Biochemist: A surface that mixes charged side chains with greasy ones poses an awkward problem: a binder has to cover the nonpolar parts without stranding charges away from water. That is the sort of site we have on sperm flagellar protein 1 from Culicinae mosquitoes, and the binder is a nanobody.

The target sequence is: MPNSPYPVLSPEERDTVLQWVHKFKLSSPIKKLSRDMSDGVLVAEIVHQLFPRLVDLHNYTRGFSIARKLDNWETLNRKVFKKLELGLTPEVIHAIASGQPGAVDVVLLEILMRVDTAAERP

The starting nanobody is: EVQLVESGGGVVQPGGSLRLSCAASGFTFSTYYMYWYRQAAGIERELIASIYFNGLTIYVDSVKGRFTISRDNSENTMYLQMNSLRAEDTGLYYCAARGSLLGTGGGPDYWGQGTLVTVSS

The predicted pose of the binder on its target:
């Protein structure tokens, strides 16, 4: 429907994201991004490996409730994404926490985009 | 006022090359996602290449290895180098720009008017 808060990634963009994600050592395997990353904990693990000063993993608790998932994503947004010039809207956070297909994929692509910029800083 | 102005289209023989340019103004070019789309007669406009502000480039399979997207942030200009052109590449080529992938649905924020590429013998 026309009210999605994020675009649909092309197959090529999605493949790029998947190949990139598989380069990280994660606490659990990924079979479906939208489900397996909906609570934000695996994304916190990725960001911890990329920007260790931005992430204390103890701030991110696995959980199945929407309230727990929203809290993790709001913490990621405040402590990580705003520092990367990537502020997530409440609509996007809710979409990811609800496991909507394709939502976390876009956020992962946005993180990937910012890794090269951060890595080039003197 | 935002403007995207494509140039470099023309008539070329199969196997030939063209370089398209997209001159941008009215927004912070260096922080925008930039795209080339093309539209052949009777077909919906299709995304063919993307270049992001960190230098990541993404291509559809039909142009990989033949087309190269690039950007020059100091000149506020994006380019598409098209080599080994085929009749199927004939169409109107559009430059497009987007400030964020998140927060709004739909397509790019800004579009150019298009430049025509005709591949014919």
């Amino acid at each position: 429907m026309p009210n999605s808060p994020y675009p649909v990634l092309s197959p090529e963009e999605r493949d790029t994201v998947l190949q990139w994600v598989h380069k990280f050592k994660l606490s659990s395997p990924i079979k479906k991004l939208s489900r397996d990353m909906s609570d934000g904990v695996l994304v916190a693990e990725i960001v911890h490996q990329l920007f260790p000063r931005l992430v204390d993993l103890h701030n991110y608790t696995r959980g199945f409730s929407i309230a727990r998932k929203l809290d993790n994503w709001e913490t990621l947004n405040r402590k990580v994404f705003k520092k990367l010039e990537l502020g997530l809207t409440p609509e996007v956070i809710h979409a990811i926490a609800s496991g909507q297909p394709g939502a976390v994929d876009v956020v992962l692509l946005e993180i990937l985009m910012r890794v090269d910029t951060a890595a080039e800083r003197p | 006022e935002v403007q995207l102005v494509e140039s470099g289209g023309g008539v070329v023989q199969p196997g030939g090359s063209l370089r398209l340019s997209c001159a941008a103004s009215g927004f912070t070019f260096s922080t925008y996602y930039m795209y080339w789309y093309r539209q052949a007669a009777g077909i919906e406009r299709e995304l063919i290449a993307s270049i992001y502000f960190n230098g990541l480039t993404i291509y559809v399979d039909s142009v990989k290895g033949r087309f190269t997207i690039s950007r020059d942030n100091s000149e506020n200009t994006m380019y598409l180098q098209m080599n080994s052109l085929r009749a199927e590449d004939t169409g109107l080529y559009y430059c497009a720009a987007r400030g964020s992938l998140l927060g709004t649905g739909g397509g790019p924020d800004y579009w150019g008017q298009g430049t025509l590429v005709t591949v014919s013998s």

What evidence do we have?

Structural biologist: Every structure here is a computed model, and every binding outcome is a prediction drawn from such models, with nothing measured. Numbering runs sequentially along each chain, without an antibody scheme. The target's helices supply acidic E12, E13 and E110 alongside nonpolar V92, V106, L109 and M113, while its loops add P5, P7 and L88. The starting nanobody has no well-defined binding mode. We compare each candidate with the baseline, meaning the best design so far.

Biochemist: What happens with Y33D in the binder's first binding loop, CDR1, together with L101K in CDR3?

Structural biologist: This candidate is predicted to bind better and becomes the baseline. A defined complex appears, with binder D33 grazing target M113 and binder K101 resting against target E110. Lysine seems a reasonable neighbor for glutamate, though no salt bridge is modelled. The mutations arrive together, so this comparison cannot credit either one.

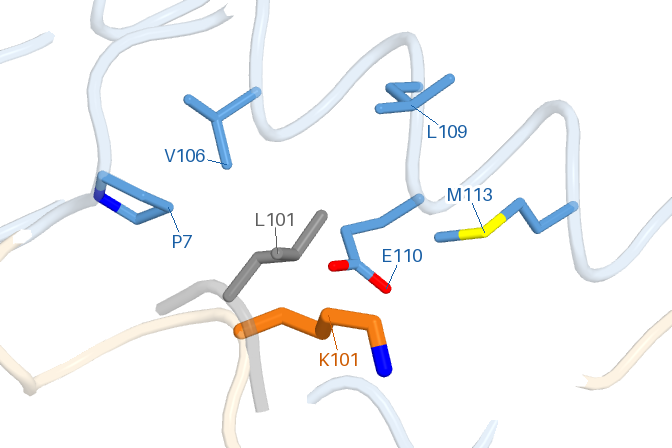
L101K near target P7, V106, L109, E110 and M113, with the old side chain gray, the new one orange and target residues blue. The close-ups each come from a single predicted structure, whose polar contacts are dashed; the text follows the consensus of the predictions, so the two can differ.

Biochemist: With both carried forward, what about Y52W in CDR2?

Structural biologist: It is predicted to bind far worse. Binder Y52 hydrogen-bonds to target E13 and lies against E13 and M113, whereas the tryptophan version has no reliable placement. The larger ring lacks the hydroxyl and probably cannot reproduce that arrangement.

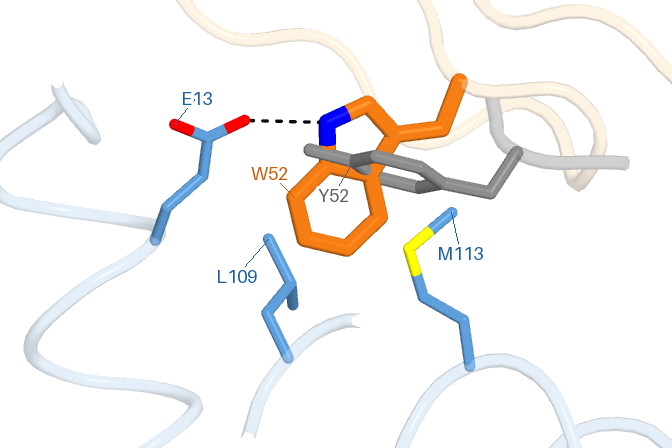
Y52W beside target E13, L109 and M113.

Biochemist: And N54T with I58L, both in CDR2?

Structural biologist: That pair is also predicted to bind far worse. In the baseline, binder N54 touches target M113 and hydrogen-bonds to its backbone, while binder I58 sits against target E12 and E13. The candidate has no convincing complex. Threonine shortens the polar reach and leucine moves a branch point, and either might spoil the fit.

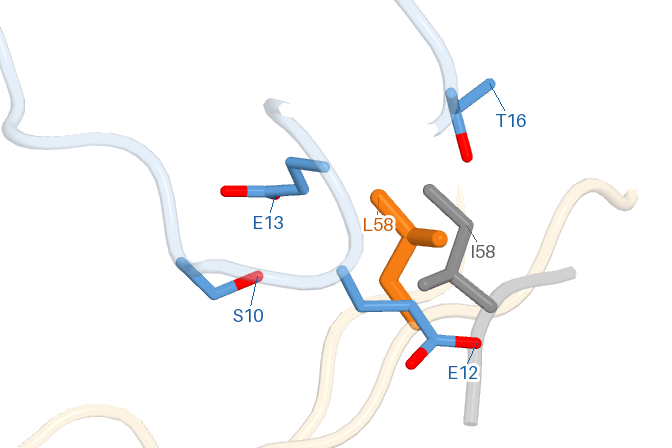
I58L with target S10, E12, E13 and T16.

Biochemist: How does N54I fare alongside Y59K, in the same loop?

Structural biologist: Predicted binding is much worse, and the nanobody's position becomes uncertain. Isoleucine cannot supply the side-chain hydrogen bond that binder N54 makes to the target M113 backbone. Binder Y59 only skims target E12, but its replacement could contribute too.

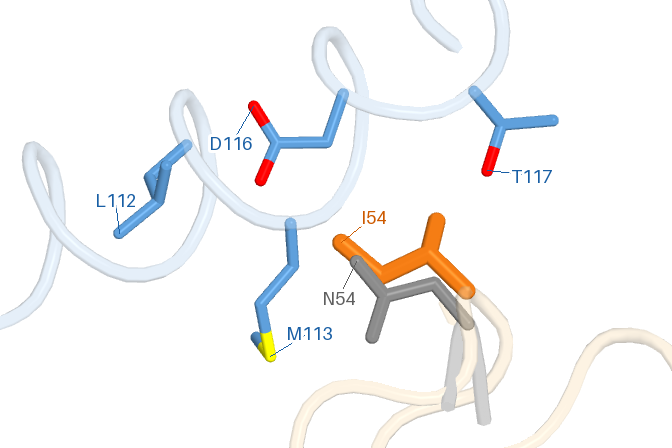
N54I near target L112, M113, D116 and T117.

Biochemist: What does N54Y do on its own?

Structural biologist: The nanobody is predicted to bind worse. No dependable interface replaces the one in which asparagine meets target M113. Tyrosine can donate a hydrogen bond, but its rigid ring presumably holds the donor in an unsuitable place.

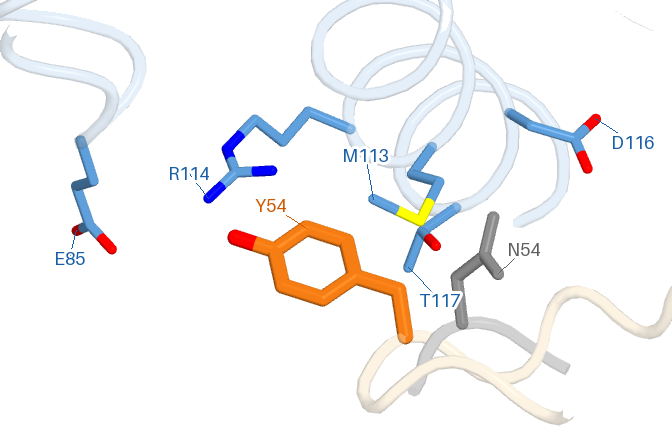
N54Y among target E85, M113, R114, D116 and T117.

Biochemist: Moving to CDR3, what about R98L?

Structural biologist: Worse binding is predicted. Binder R98 leans on P7 in the target's N-terminal loop, and with leucine the models give no clear docking. A nonpolar side chain might seem suited to proline, so perhaps arginine's reach or charge matters here.

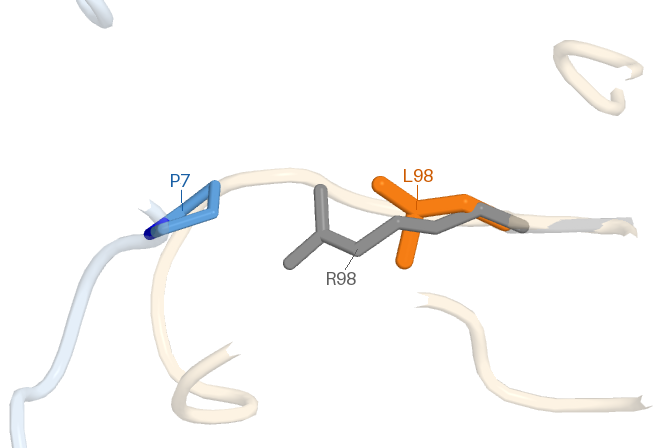
R98L next to target P7.

Biochemist: And the smaller replacement, R98A?

Structural biologist: It too is predicted to bind worse, again without a settled orientation. A methyl group probably falls short of target P7, which fits the idea that this contact needs a long side chain. The baseline keeps R98.

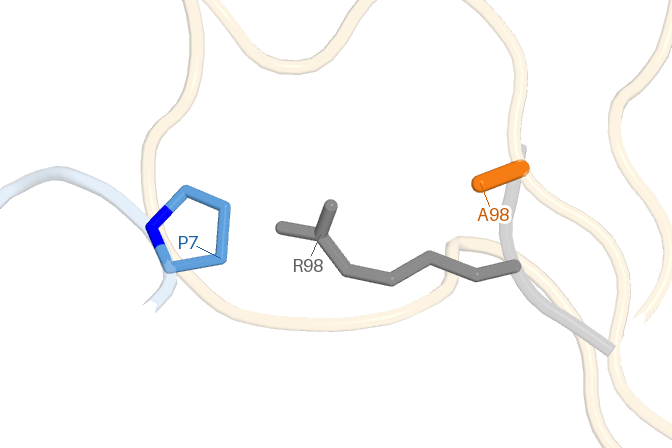
R98A next to target P7.

Biochemist: Back in CDR2, what comes of N54P?

Structural biologist: This one is predicted to bind far worse, and no trustworthy complex emerges. Proline has no donor to replace asparagine's bond to the target M113 backbone. It also restricts the binder's own backbone, which may distort the turn.

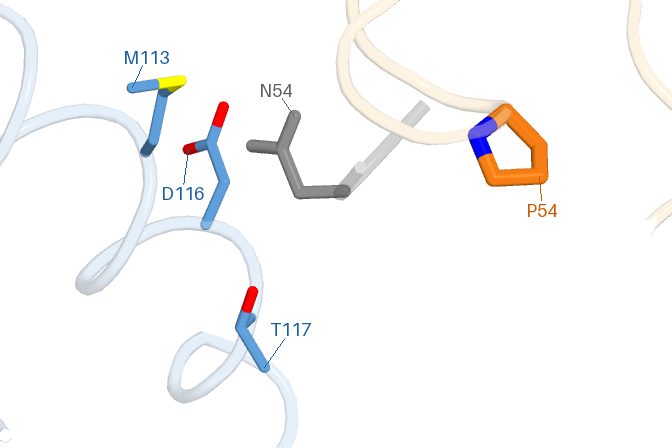
N54P laid onto the earlier design's pose, with target M113, D116 and T117.

Biochemist: How about Y59R?

Structural biologist: The candidate is predicted to bind worse. Binder Y59 has only a glancing contact with target E12, yet arginine leaves the binding mode unresolved, despite offering an opposite charge. The contacts do not explain this loss.

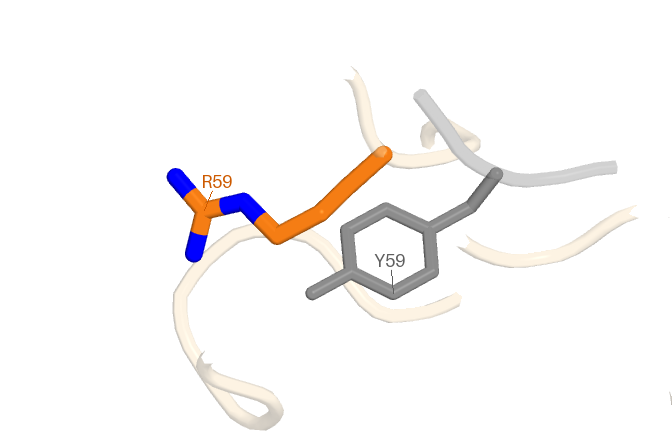
Y59R, with no target residue close enough to be drawn.

Biochemist: What if the mutation is Y52K?

Structural biologist: It is predicted to bind about as well as the baseline, which stays in place. Binder K52 exchanges tyrosine's hydrogen bond to target E13 for a salt bridge and still touches target M113. Elsewhere, binder K101 loses its contact with target E110. Lysine's carbon chain and polar tip seem able to cover both of tyrosine's jobs, with no net gain.

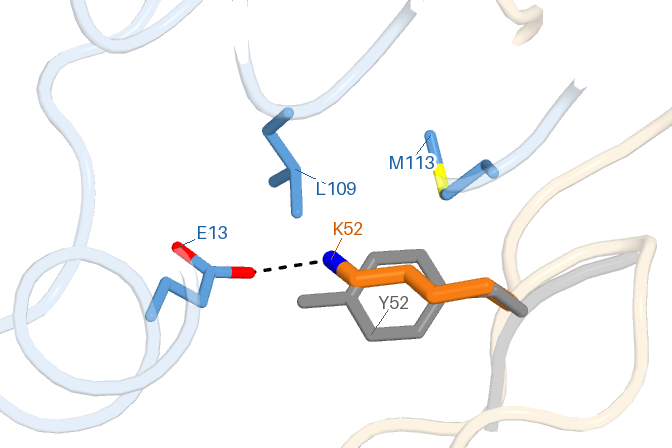
Y52K beside target E13, L109 and M113.

Biochemist: And Y52H?

Structural biologist: With histidine, the nanobody is predicted to bind worse and cannot be placed with confidence. This shorter side chain may fail to reach target E13 while also covering M113. Taken with tryptophan and lysine, it suggests that a well-placed polar tip matters more than aromaticity.

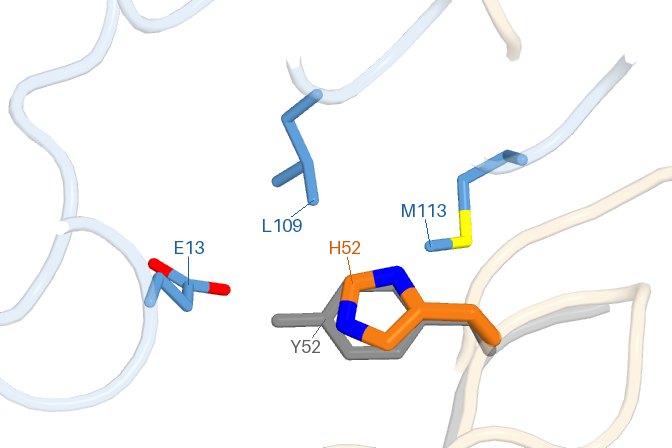
Y52H beside target E13, L109 and M113.

Biochemist: What about K101E together with G103D in CDR3?

Structural biologist: Much worse binding is predicted. Before, binder K101 lies against target E110 and binder G103 brushes target P5; afterward there is no defined interface. Added carboxylates could be repelled by E110, and losing glycine could restrict the loop, but the two effects cannot be separated.

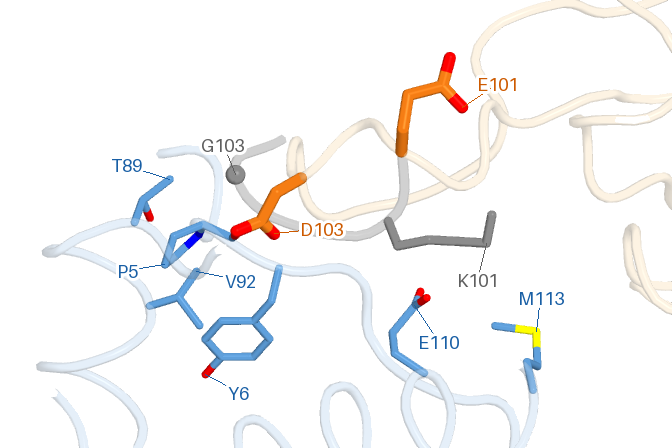
K101E and G103D laid onto the earlier design's pose, with target P5, Y6, T89, V92, E110 and M113.

Biochemist: How does Y59K behave by itself?

Structural biologist: It is predicted to bind worse. As with arginine, tyrosine's faint contact with target E12 gives way to uncertain docking, for no reason evident in the contacts. The loss is larger when N54I accompanies it, suggesting that isoleucine carries its own cost.

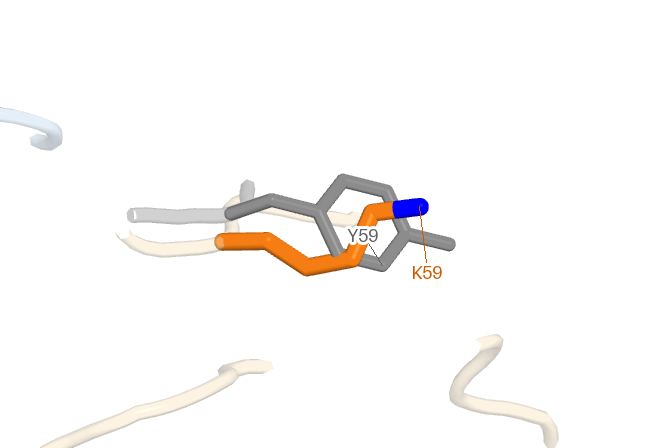
Y59K, with no target residue near enough to appear.

Biochemist: And K101L, which restores the starting residue?

Structural biologist: This candidate is predicted to bind far better and becomes the baseline. Where lysine meets only target E110, binder L101 nestles among target P7, V106, L109 and E110, and its backbone hydrogen-bonds to E110. The spot appears to be mainly a hydrophobic pocket, with the main chain providing a partner for the glutamate. Y33D is now the only difference from the start, so it is favorable by itself, although its modest contact with target M113 does not show why.

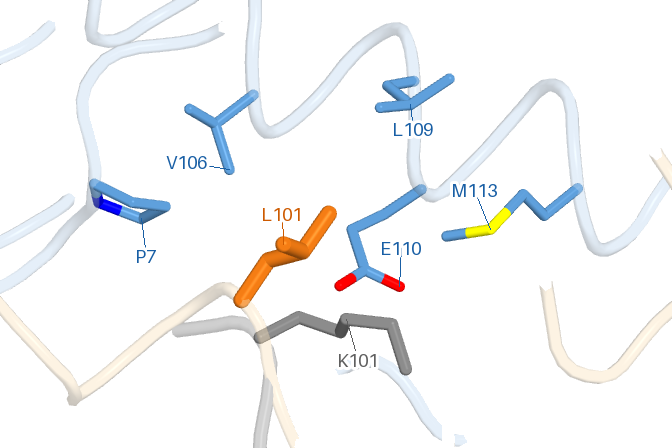
K101L among target P7, V106, L109, E110 and M113.

Biochemist: On that baseline, what does N54R do?

Structural biologist: It is predicted to bind better, so R54 is carried forward. Binder N54 here touches target M113 and T117 and bonds to the M113 backbone. Arginine instead lies along target R114 and bonds to that residue's backbone. Binder Y52 also gains contact with target L109, and binder L56 with target L112 and M113. A long, flexible donor may find a backbone oxygen where the other replacements cannot, though those come from a baseline with K101.

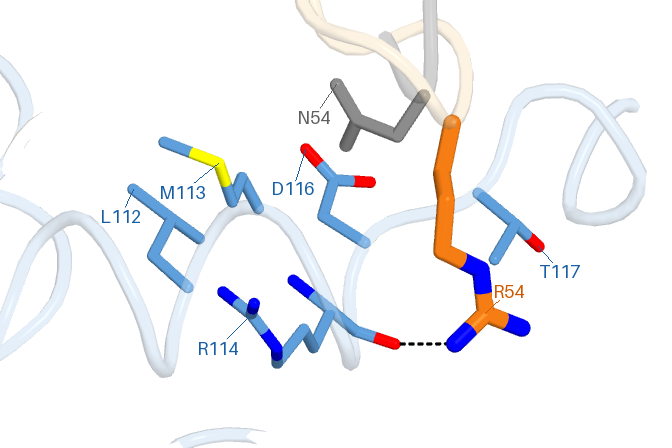
N54R near target L112, M113, R114, D116 and T117.

Biochemist: With R54 present, what is the effect of L101K?

Structural biologist: The nanobody is predicted to bind far worse. Binder L101 contacts target P7, V106, L109, E110 and M113 in this baseline, while lysine holds no consistent contact and the binder shifts on the target. That supports the hydrophobic reading, and suggests that the first candidate improves in spite of its lysine.

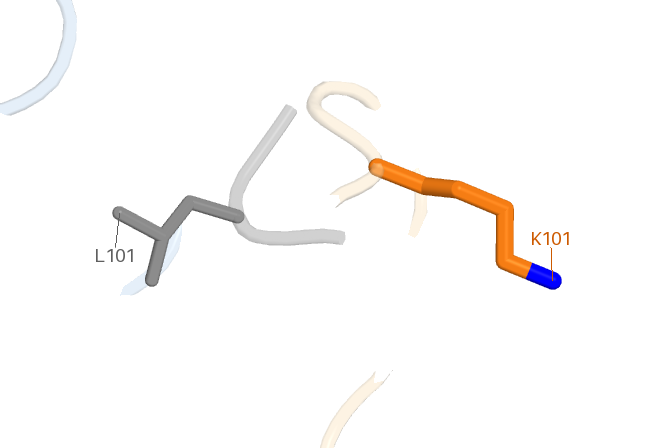
L101K with the old binder laid onto the new pose and no target residue close enough to be drawn.

Biochemist: What about L101I combined with L102Y?

Structural biologist: Together they are predicted to bind far worse. Binder I101 keeps target P7, V106 and E110 but loses L109 and M113. Binder Y102 retains leucine's contacts with target V92, V106 and E110 and adds L86 and L88. Meanwhile, the backbone hydrogen bond between binder G105 and target S4 disappears. Isoleucine may fill the pocket poorly, or tyrosine's bulk may displace the loop; neither is isolated.

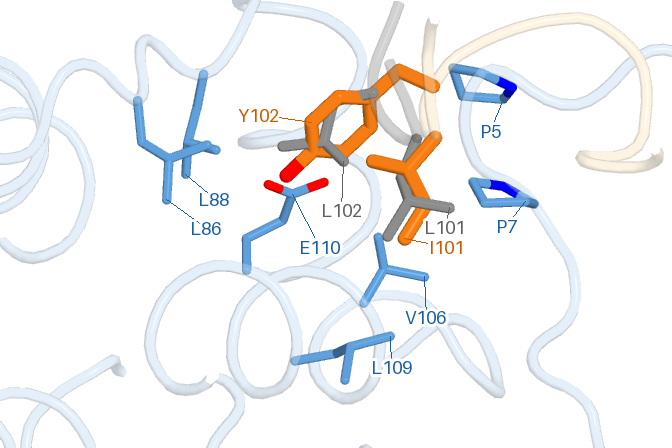
L101I and L102Y with target P5, P7, L86, L88, V106, L109 and E110.

Biochemist: And L102I alone?

Structural biologist: It is predicted to bind better and becomes the baseline. Binder I102 keeps target V92 and E110 and trades V106 for L88. Branching closer to the backbone may suit this nonpolar patch. The gain comes even though binder D61 now sits near target E12, a potentially repulsive pairing.

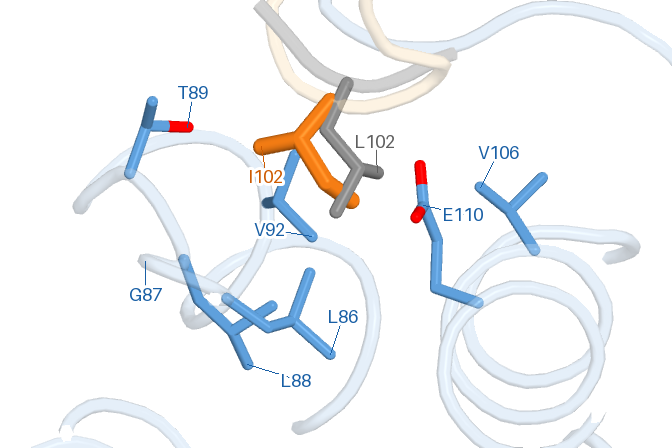
L102I near target L86, L88, V92, V106 and E110.

Biochemist: Which design comes out best overall?

Structural biologist: The one carrying Y33D, N54R and L102I. It is predicted to bind far better than the start, with a confidently modelled interface.

Its sequence is: EVQLVESGGGVVQPGGSLRLSCAASGFTFSTYDMYWYRQAAGIERELIASIYFRGLTIYVDSVKGRFTISRDNSENTMYLQMNSLRAEDTGLYYCAARGSLIGTGGGPDYWGQGTLVTVSS

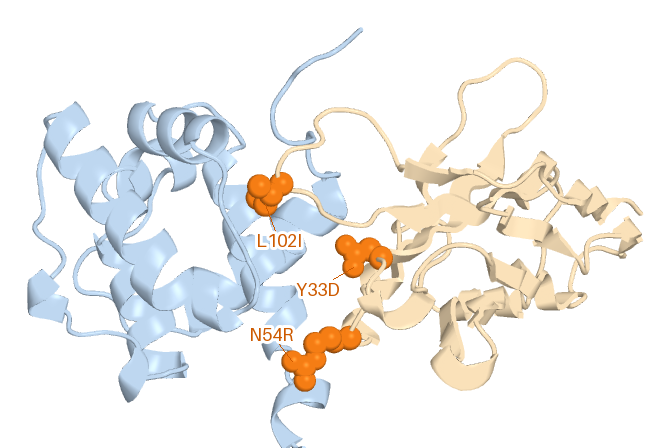
The whole final complex, with the target pale blue, the binder pale orange and the side chains that differ from the start as orange spheres.

Biochemist: So what does this target want from a binder?

Structural biologist: The predictions favor closely fitted aliphatic side chains in CDR3: leucine at 101 against target P7, V106, L109 and E110, and isoleucine at 102 against target L88 and V92. Around them, binder R98 reaches target P7, while binder G103 and G105 form backbone hydrogen bonds with target P5 and S4, respectively.

In CDR2, they favor side chains that combine packing with a well-placed donor: tyrosine or lysine at 52 for target E13, and arginine at 54 for the target R114 backbone. Binder F53, L56 and I58 add nonpolar cover along the target's helices. In CDR1, aspartate is preferred to tyrosine at 33.

They argue against tryptophan or histidine at binder position 52, tyrosine, proline and probably isoleucine at 54, positive charge at 59, shorter nonpolar residues at 98, and lysine in place of leucine at 101. Although the site is rich in glutamates, an opposite charge alone does not improve predicted binding, which appears to depend more on nonpolar fit and hydrogen bonds involving the backbone.